Side-chain changes in a minibinder against bacterial Fic

The surface covered by this minibinder on the bacterial cell division protein Fic included an acid-rich helix, a helix bearing both arginine and aspartate, a glycine-rich loop, and a neighboring patch of hydrophobic side chains. All structures and binding outcomes here were computed, not measured.

Target sequence: MTDLFQEPEDATPLAPDEREGLRLTWVTTRADLNAAEQDNIDKGAAWAFRARKPDLMSVEFVLQLHKRMFGDVWSWAGQYRRTERNIGIAPHMIGVQTSQLMGDAAYWLEHQTYEPTELAVRVHHKLVFIHPFPNGNGRHARMMADLVLRRLGEPALSWGGGSLTDINDLRRAYVEALRRADREDYDALIAFSRS

Starting binder sequence: MAETYRKLHELAKARHGEESAEIVTAFVAANQYATRIGAPEEILDAYYRLLKEEFRDDPEVSALIDRYHALAKERWRRGGGISARYAPL

Predicted structure:
């Protein structure tokens, strides 16, 4: 049960009221949850990638994408967390920092400040750093990055999906790459995203 | 796919007991992780043949396994084996 309420890449479990947000009473194991979430994420991806020129770098879109990815499963989908986490910024700063990131990213897109992969990976990293939602932040940020790449005419990244690496080693590589990005070293995260 | 997995788990439990339902859960979990890391389709197919052999004497459970397997292959093919990039890490 503890694993059900804590994503492997997040050391802080869901708060009790966040756990009560689970909509599906049949879900009792990690495998159950993964199955339900994956169906929801597939629907969310279909919605997002079929949209004609969505306003990607808006707070509204960031929230709506999370809701589309997780809203069948979690009542809090599309809403900022209110809980302190060992990863992510203080809850009261999430709204301001997310809005600021969207403004910065809109500028990066307009001016092509970075090469396409680096731009997408930077957007992904900053969203993960803010950690706006109770869960699903990594998957949401990876989809945001791939939507950015599609806007730039580039293919989606693999995010480790062709690696044949043990899942635990894959998780460790991702977390370490994120830690390097926290120090403004994006090389590992860019390499991970292509693996 | 979640609905088919749920029905499969419930039917395995109802007809064959909790241990059989746990076998279904373990197979689905293993399949989820194998898919995330890009396991070849033929490895995944072999896995489903083993699960189906476990329930070969129950046509209704076997039909749900076949349905789940077909859905999993469709998901895999849509992503070329790497579409799981938005699966949990």
């Amino acid at each position: 049960m503890t694993d059900l309420f804590q994503e492997p890449e997040d050391a802080t479990p869901l708060a009790p009221d966040e756990r009560e947000g689970l909509r599906l009473t049949w879900v009792t194991t990690r495998a159950d949850l993964n199955a339900a979430e994956q169906d929801n994420i597939d629907k969310g991806a279909a919605w997002a990638f079929r949209a004609r020129k969505p306003d990607l770098m808006s707070v509204e879109f960031v929230l709506q994408l999370h809701k589309r990815m997780f809203g069948d499963v979690w009542s809090w989908a599309g809403q900022y967390r209110r809980t302190e986490r060992n990863i992510g910024i203080a809850p009261h700063m999430i709204g301001v920092q997310t809005s600021q990131l969207m403004g910065d990213a809109a500028y990066w897109l307009e001016h092509q400040t970075y090469e396409p992969t680096e731009l997408a990976v930077r957007v992904h990293h900053k969203l993960v750093f803010i950690h706006p939602f109770p869960n699903g932040n990594g998957r949401h940020a990876r989809m945001m990055a791939d939507l950015v790449l599609r806007r730039l005419g580039e293919p989606a990244l693999s995010w480790g999906g062709g690696s044949l690496t043990d899942i635990n080693d894959l998780r460790r590589a991702y977390v370490e790459a994120l830690r390097r990005a926290d120090r403004e070293d994006y090389d590992a995260l860019i390499a991970f995203s292509r693996s | 796919m979640a609905e088919t997995y749920r029905k499969l788990h419930e039917l395995a439990k109802a007809r064959h007991g909790e241990e059989s339902a746990e076998i279904v859960t373990a197979f689905v979990a293993a399949n989820q992780y194998a898919t995330r890391i890009g396991a070849p389709e033929e490895i995944l197919d072999a896995y489903y043949r083993l699960l189906k052999e476990e329930f070969r004497d129950d046509p209704e459970v076997s039909a749900l396994i076949d349905r789940y397997h077909a859905l999993a292959k469709e998901r895999w093919r849509r992503g070329g084996g790497i579409s799981a990039r938005y699966a949990p890490l």

Each candidate was compared with the parent, the best design up to that point. Changes were always made in the binder and were carried forward only where stated.

1. Ile37Pro was combined with Ile82Phe. Ile37, ending helix 2, lay against target Leu164 and Ile167 and shared a backbone hydrogen bond with Leu164, while Ile82 in helix 5 had no stable contact. Computed binding went down. Pro37 met target Gly161 and Phe82 met Gln38, but the Leu164 bond disappeared. Proline may have distorted the helix end, though neither change was tested alone.

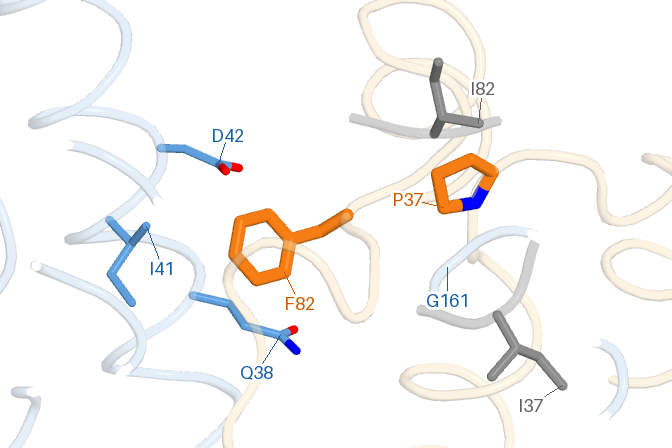
Ile37Pro and Ile82Phe near target Gln38 and Gly161, with the parent overlaid on the new pose, old side chains gray, new ones orange and target residues blue. These views use one predicted model apiece and draw its polar contacts as dashes; only those that persist from model to model count as bonds in the text.

2. Arg85Glu altered a helix 5 residue that formed a salt bridge with target Asp146, bonded through its backbone to Arg142, and lay along Ala156 to Trp159. The change was predicted to diminish binding greatly. No reliable bound arrangement emerged, plausibly because glutamate would repel the target's aspartate.

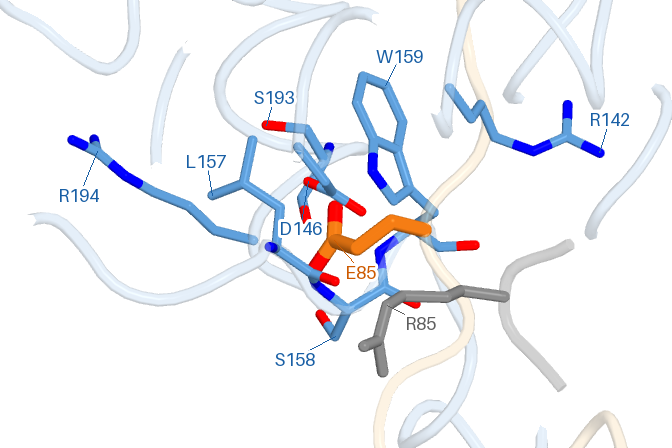
Arg85Glu overlaid on the parent's pose, near target Arg142, Asp146 and Trp159.

3. Pro88Trp replaced a proline in the binder's tail that rested on target Arg139. Computed binding went up, and this candidate became the parent. Trp88 reached target Arg30 and Arg171 as well as Arg139, suggesting that its broad ring offered a useful surface for arginine side chains.

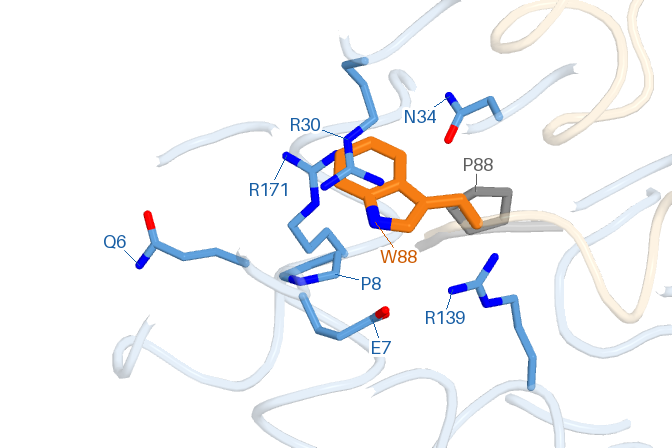
Pro88Trp among target Arg30, Arg139 and Arg171.

4. Arg75Gly came with Tyr86Gln. Arg75 in helix 4 touched target Gln38 and formed salt bridges with Asp39 and Asp42. Tyr86 in helix 5 lay against target Arg142 and Met143 and hydrogen-bonded to Asp146. The candidate was predicted to bind far worse and could not be placed reliably. Losing either the charge pairing or the ring could have been responsible.

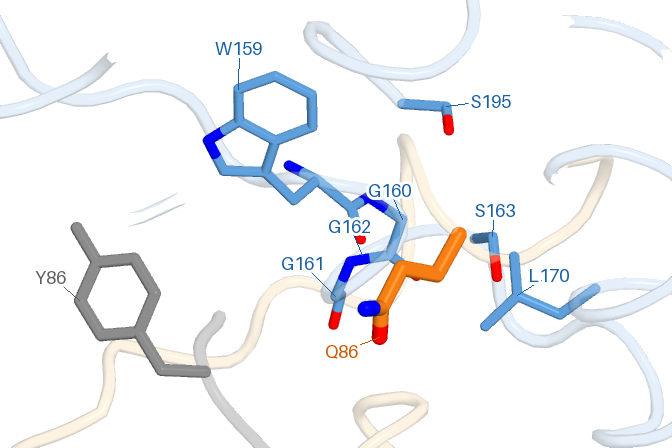
Tyr86Gln overlaid on the parent's pose, with target Trp159 to Ser163.

5. Tyr33Glu changed a helix 2 residue that leaned on target Ile167. Computed binding fell. Glu33 found no lasting partner, and the binder's backbone bonds to target Gly161 and Leu164 gave way to others along that loop. A carboxylate was probably a poor substitute for a ring beside isoleucine.

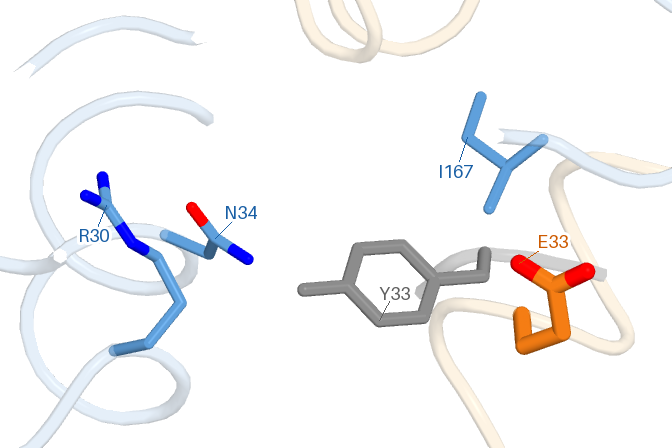
Tyr33Glu with target Arg30, Asn34 and Ile167.

6. Trp76Asn replaced a helix 4 residue that had no persistent contact with the target. The change was predicted to boost binding and was carried forward alongside Trp88. Asn76 made no lasting contact either, so the interface contacts did not explain the gain.

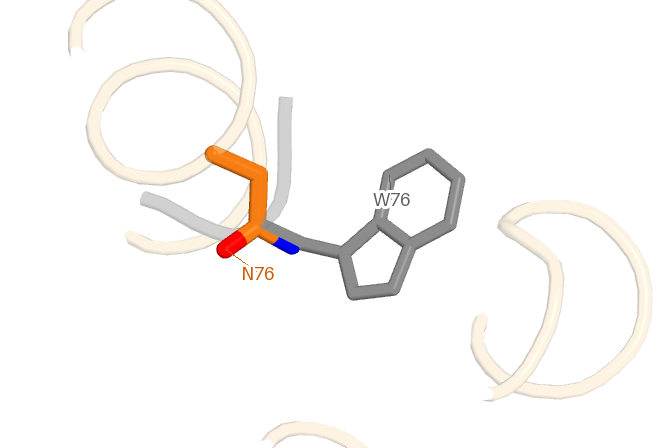
Trp76Asn, with no target residue near enough to draw.

7. Tyr33Glu was tried in the new parent, where the tyrosine still touched target Ile167. Computed binding went down sharply. Glu33 again lacked a partner, and binder Arg36 lost its hydrogen bond to the backbone of target Trp159. Both results pointed to a need for nonpolar contact at this position.

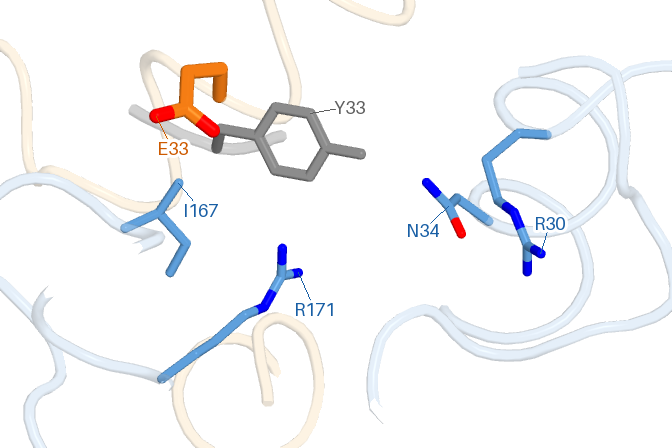
Tyr33Glu with target Asn34, Ile167 and Arg171.

8. Gln32Leu was paired with Ala39Phe. Gln32 in helix 2 hydrogen-bonded to target Asn34 and the backbone of Ala31, while the binder's loop residue Ala39 only grazed target Leu164. The pair was predicted to bind much worse, with no dependable placement. Leucine's side chain could not supply those bonds, and phenylalanine may have crowded the loop, but their effects were not separated.

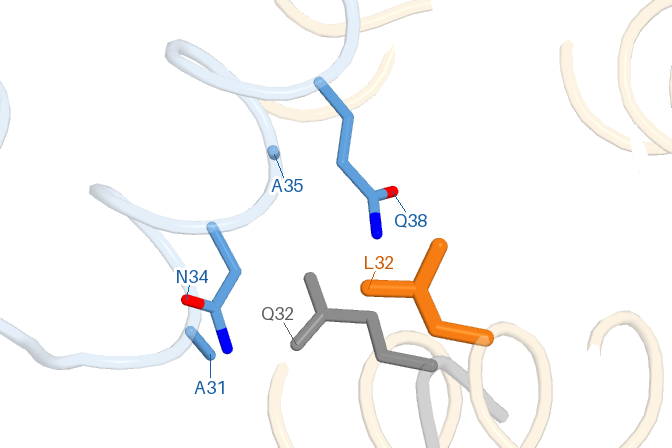
Gln32Leu beside target Ala31, Asn34 and Gln38.

9. Tyr86Trp and Leu89Trp were made together. Tyr86 sat against target Arg142, Met143 and Asp146, and the terminal Leu89 against target Leu170, Arg171 and Tyr174. Computed binding dropped steeply. The binder shifted, and although Trp89 kept the same neighbors, Trp86 merely brushed target Arg139. This suggested a poor fit at position 86 without clearing the other change.

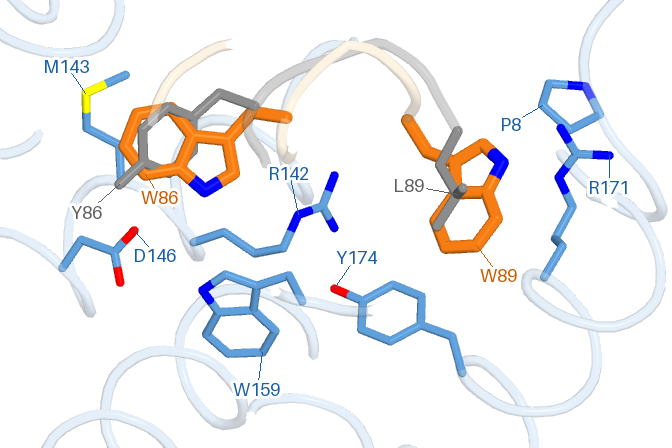
Tyr86Trp and Leu89Trp with target Arg142, Asp146, Arg171 and Tyr174.

10. Arg85Tyr accompanied Ala87Leu. Both original residues bonded through their backbones to target Arg142, and Arg85 also ran along target Ala156 to Trp159. The changes were predicted to diminish binding severely. The resulting complex was too uncertain to interpret, though bulkier shapes may have kept this stretch of backbone from settling.

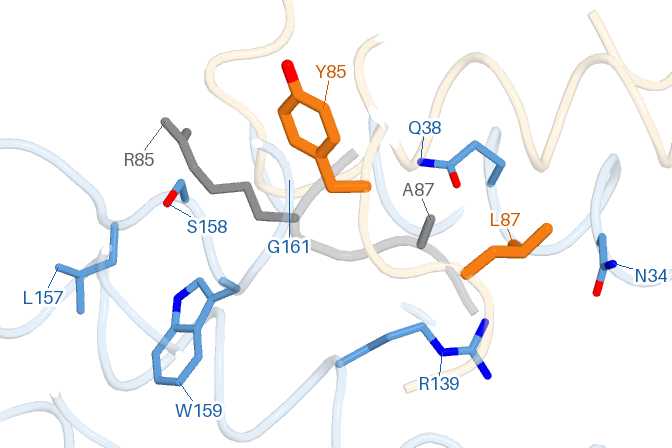
Arg85Tyr and Ala87Leu with target Gln38, Arg139 and Trp159.

11. Ala2Val was joined by Arg75Lys. Ala2 in helix 1 nestled against target Trp26 and Ala35, with a backbone bond to Asp39, while Arg75 paired with target Asp39 and Asp42. This candidate was predicted to bind far worse and had no well-defined position. Valine may have been too large, or lysine unable to reproduce arginine's forked hydrogen bonding despite its equal charge.

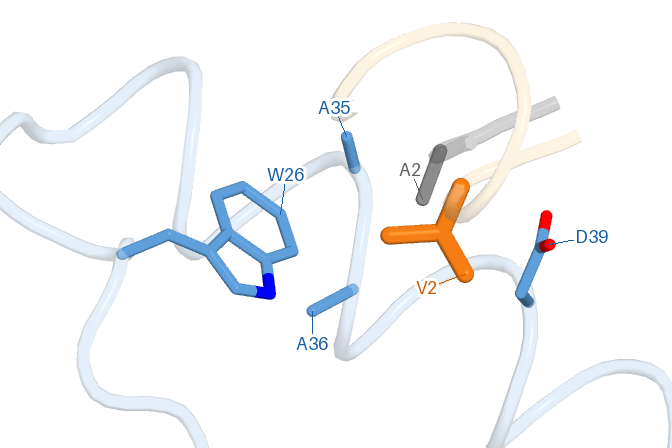
Ala2Val beside target Trp26, Ala35 and Asp39.

12. Ile37Pro was combined with Ser83Thr. Ile37 contacted target Leu164, Thr165 and Ile167, and the backbone of Ser83 in helix 5 bonded to target Gln38. Computed binding went far down, leaving no trustworthy arrangement. Proline was again a suspect, as in candidate 1, but the branched threonine could also have disturbed its helix.

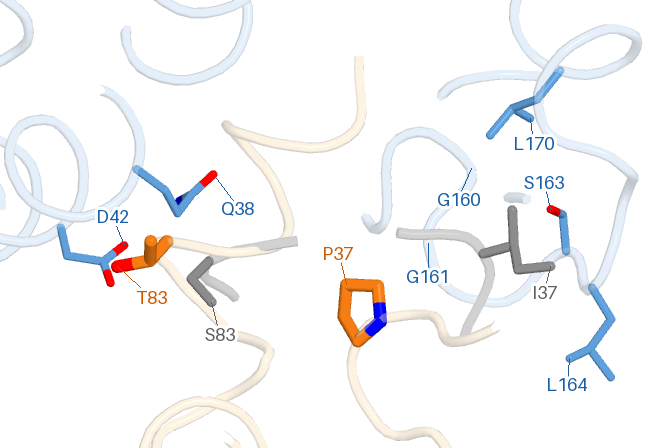
Ile37Pro and Ser83Thr overlaid on the parent's pose, near target Gln38, Gly161 and Leu164.

13. Arg85Ile came with Trp88Ala. Arg85 followed the target loop from Ala156 to Trp159, while Trp88 in this parent touched target Pro8, Arg30, Asn34, Arg139 and Arg171. Much worse binding was predicted, and the binder's placement was unresolved. Shortening both side chains presumably removed packing, though the cost of each was unknown.

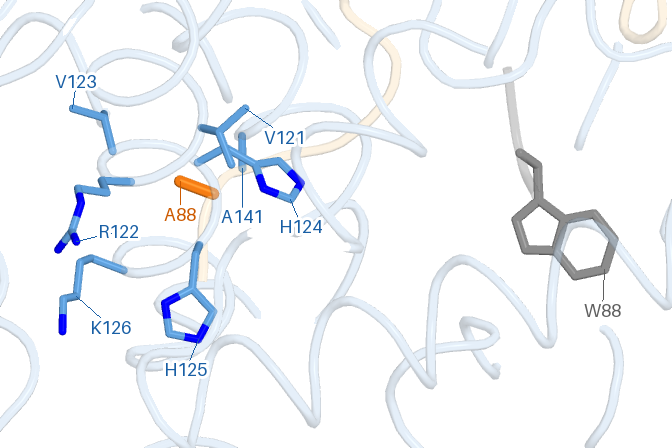
Trp88Ala overlaid on the parent's pose, with target Val121 to Lys126 and Ala141.

14. Arg75Tyr, on its own, replaced the arginine that bridged target Asp39 and Asp42 and touched Gln38. Computed binding fell greatly. Tyr75 touched and hydrogen-bonded to target Gln38, but the salt bridges vanished and the binder moved. A neutral ring apparently could not stand in for arginine on this acidic helix.

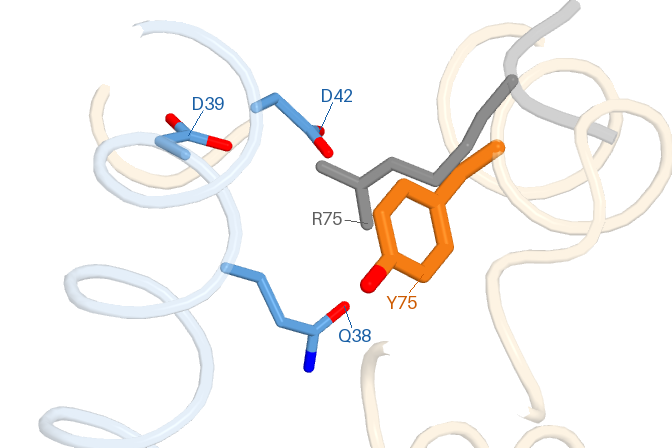
Arg75Tyr with target Gln38, Asp39 and Asp42.

15. Ser83Tyr changed the serine whose backbone bonded to target Gln38. It was predicted to diminish binding strongly. Tyr83 lay against target Gln38 and Asp42, but its backbone bond was gone, as were the bonds from binder Arg36 and Ile37 to target Trp159 and Leu164. The large ring may have eased the binder away from that loop.

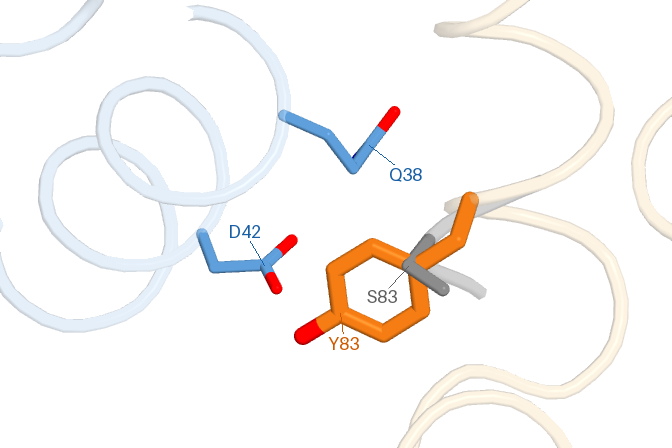
Ser83Tyr beside target Gln38 and Asp42.

16. Trp88Thr exchanged the ring lying among target Pro8, Asn34 and the nearby arginines. The candidate was predicted to bind worse. Thr88 still touched target Pro8 and hydrogen-bonded to Arg139, while binder Gly38 lost its backbone bond to target Gly161. The new polar contact probably did not repay the lost packing.

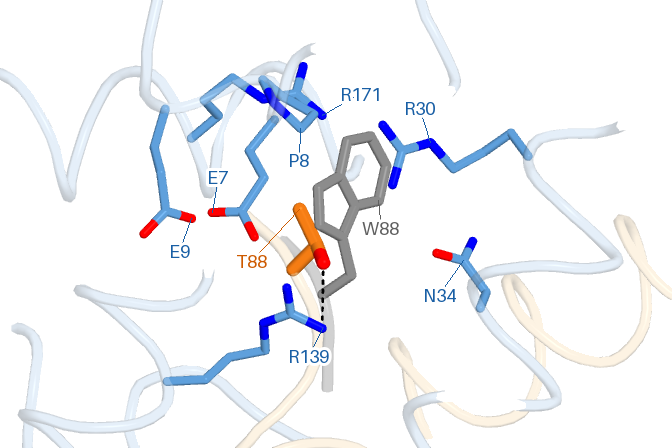
Trp88Thr with target Pro8, Arg30, Arg139 and Arg171.

17. Arg85Asn altered the residue stretched along target Ala156 to Trp159. Computed binding went down a great deal. Asn85 retained the backbone bond to target Arg142 and bonded to the backbone of Leu157, but its packing shrank to Ser158 and Trp159. As with glutamate, tyrosine and isoleucine here, the missing feature was likely a long, positively charged side chain near target Asp146.

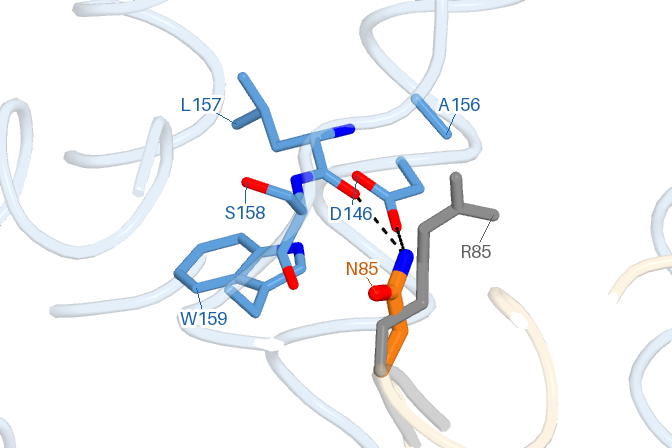
Arg85Asn with target Asp146 and Ala156 to Trp159.

18. His9Lys was paired with Trp88Pro. His9 in helix 1 had no stable contact, whereas Trp88 touched target Pro8, Arg30, Asn34, Arg139 and Arg171. The candidate was predicted to bind better, and both changes were kept. Lys9 formed a salt bridge with target Asp32, and the restored Pro88 touched only target Arg139. Because tryptophan had outperformed proline in candidate 3, the salt bridge was a plausible source of the gain, but His9Lys was never tested alone.

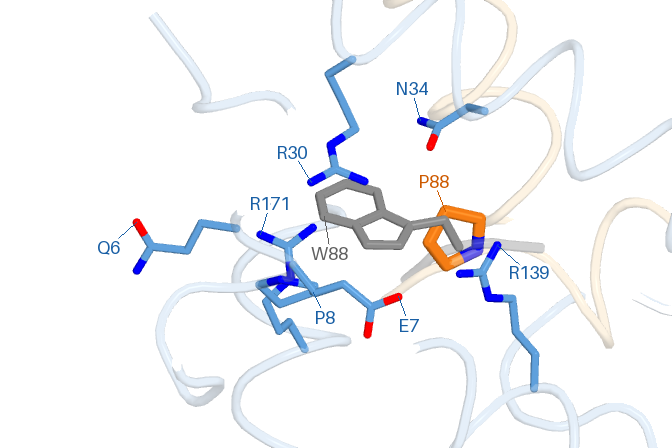
Trp88Pro with target Pro8, Arg30, Arg139 and Arg171.

Candidate 18 was the best design overall. It differed from the start only by His9Lys and Trp76Asn, yet was predicted to bind far better, with a confidently modelled interface.

Final binder sequence: MAETYRKLKELAKARHGEESAEIVTAFVAANQYATRIGAPEEILDAYYRLLKEEFRDDPEVSALIDRYHALAKERNRRGGGISARYAPL

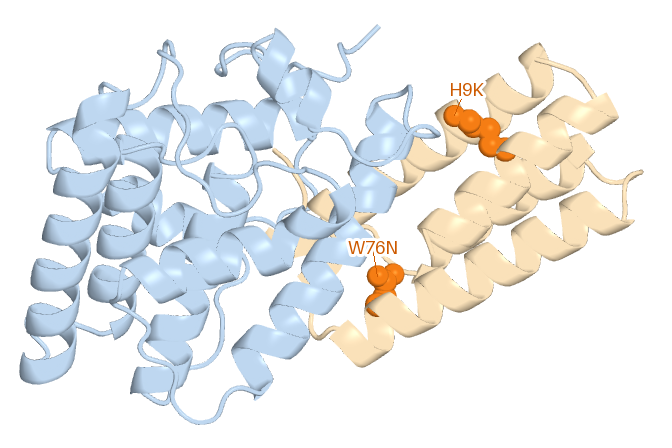
The whole final complex, with the target pale blue, the binder pale orange, and the His9Lys and Trp76Asn side chains as orange spheres.

The predictions favored positive side chains facing the target's acids: binder Arg75 at Asp39 and Asp42, binder Arg85 at Asp146, and probably binder Lys9 at Asp32. They also favored nonpolar packing, with binder Tyr33 on target Ile167. Paired changes suggested, less firmly, keeping a small Ala2 against target Trp26, a polar Gln32 beside target Asn34, Ile37 on target Leu164, Tyr86 at target Met143 and Asp146, and Leu89 against target Leu170 and Tyr174. Binder position 88 accepted tryptophan or proline, and position 76, outside the contact surface, did better with asparagine than tryptophan.

The changes to avoid in the binder, by these predictions, were replacing Arg75 or Arg85, placing an acid at position 33, adding a large ring at position 83, and probably anything that disturbed its backbone bonds to the target's glycine-rich loop.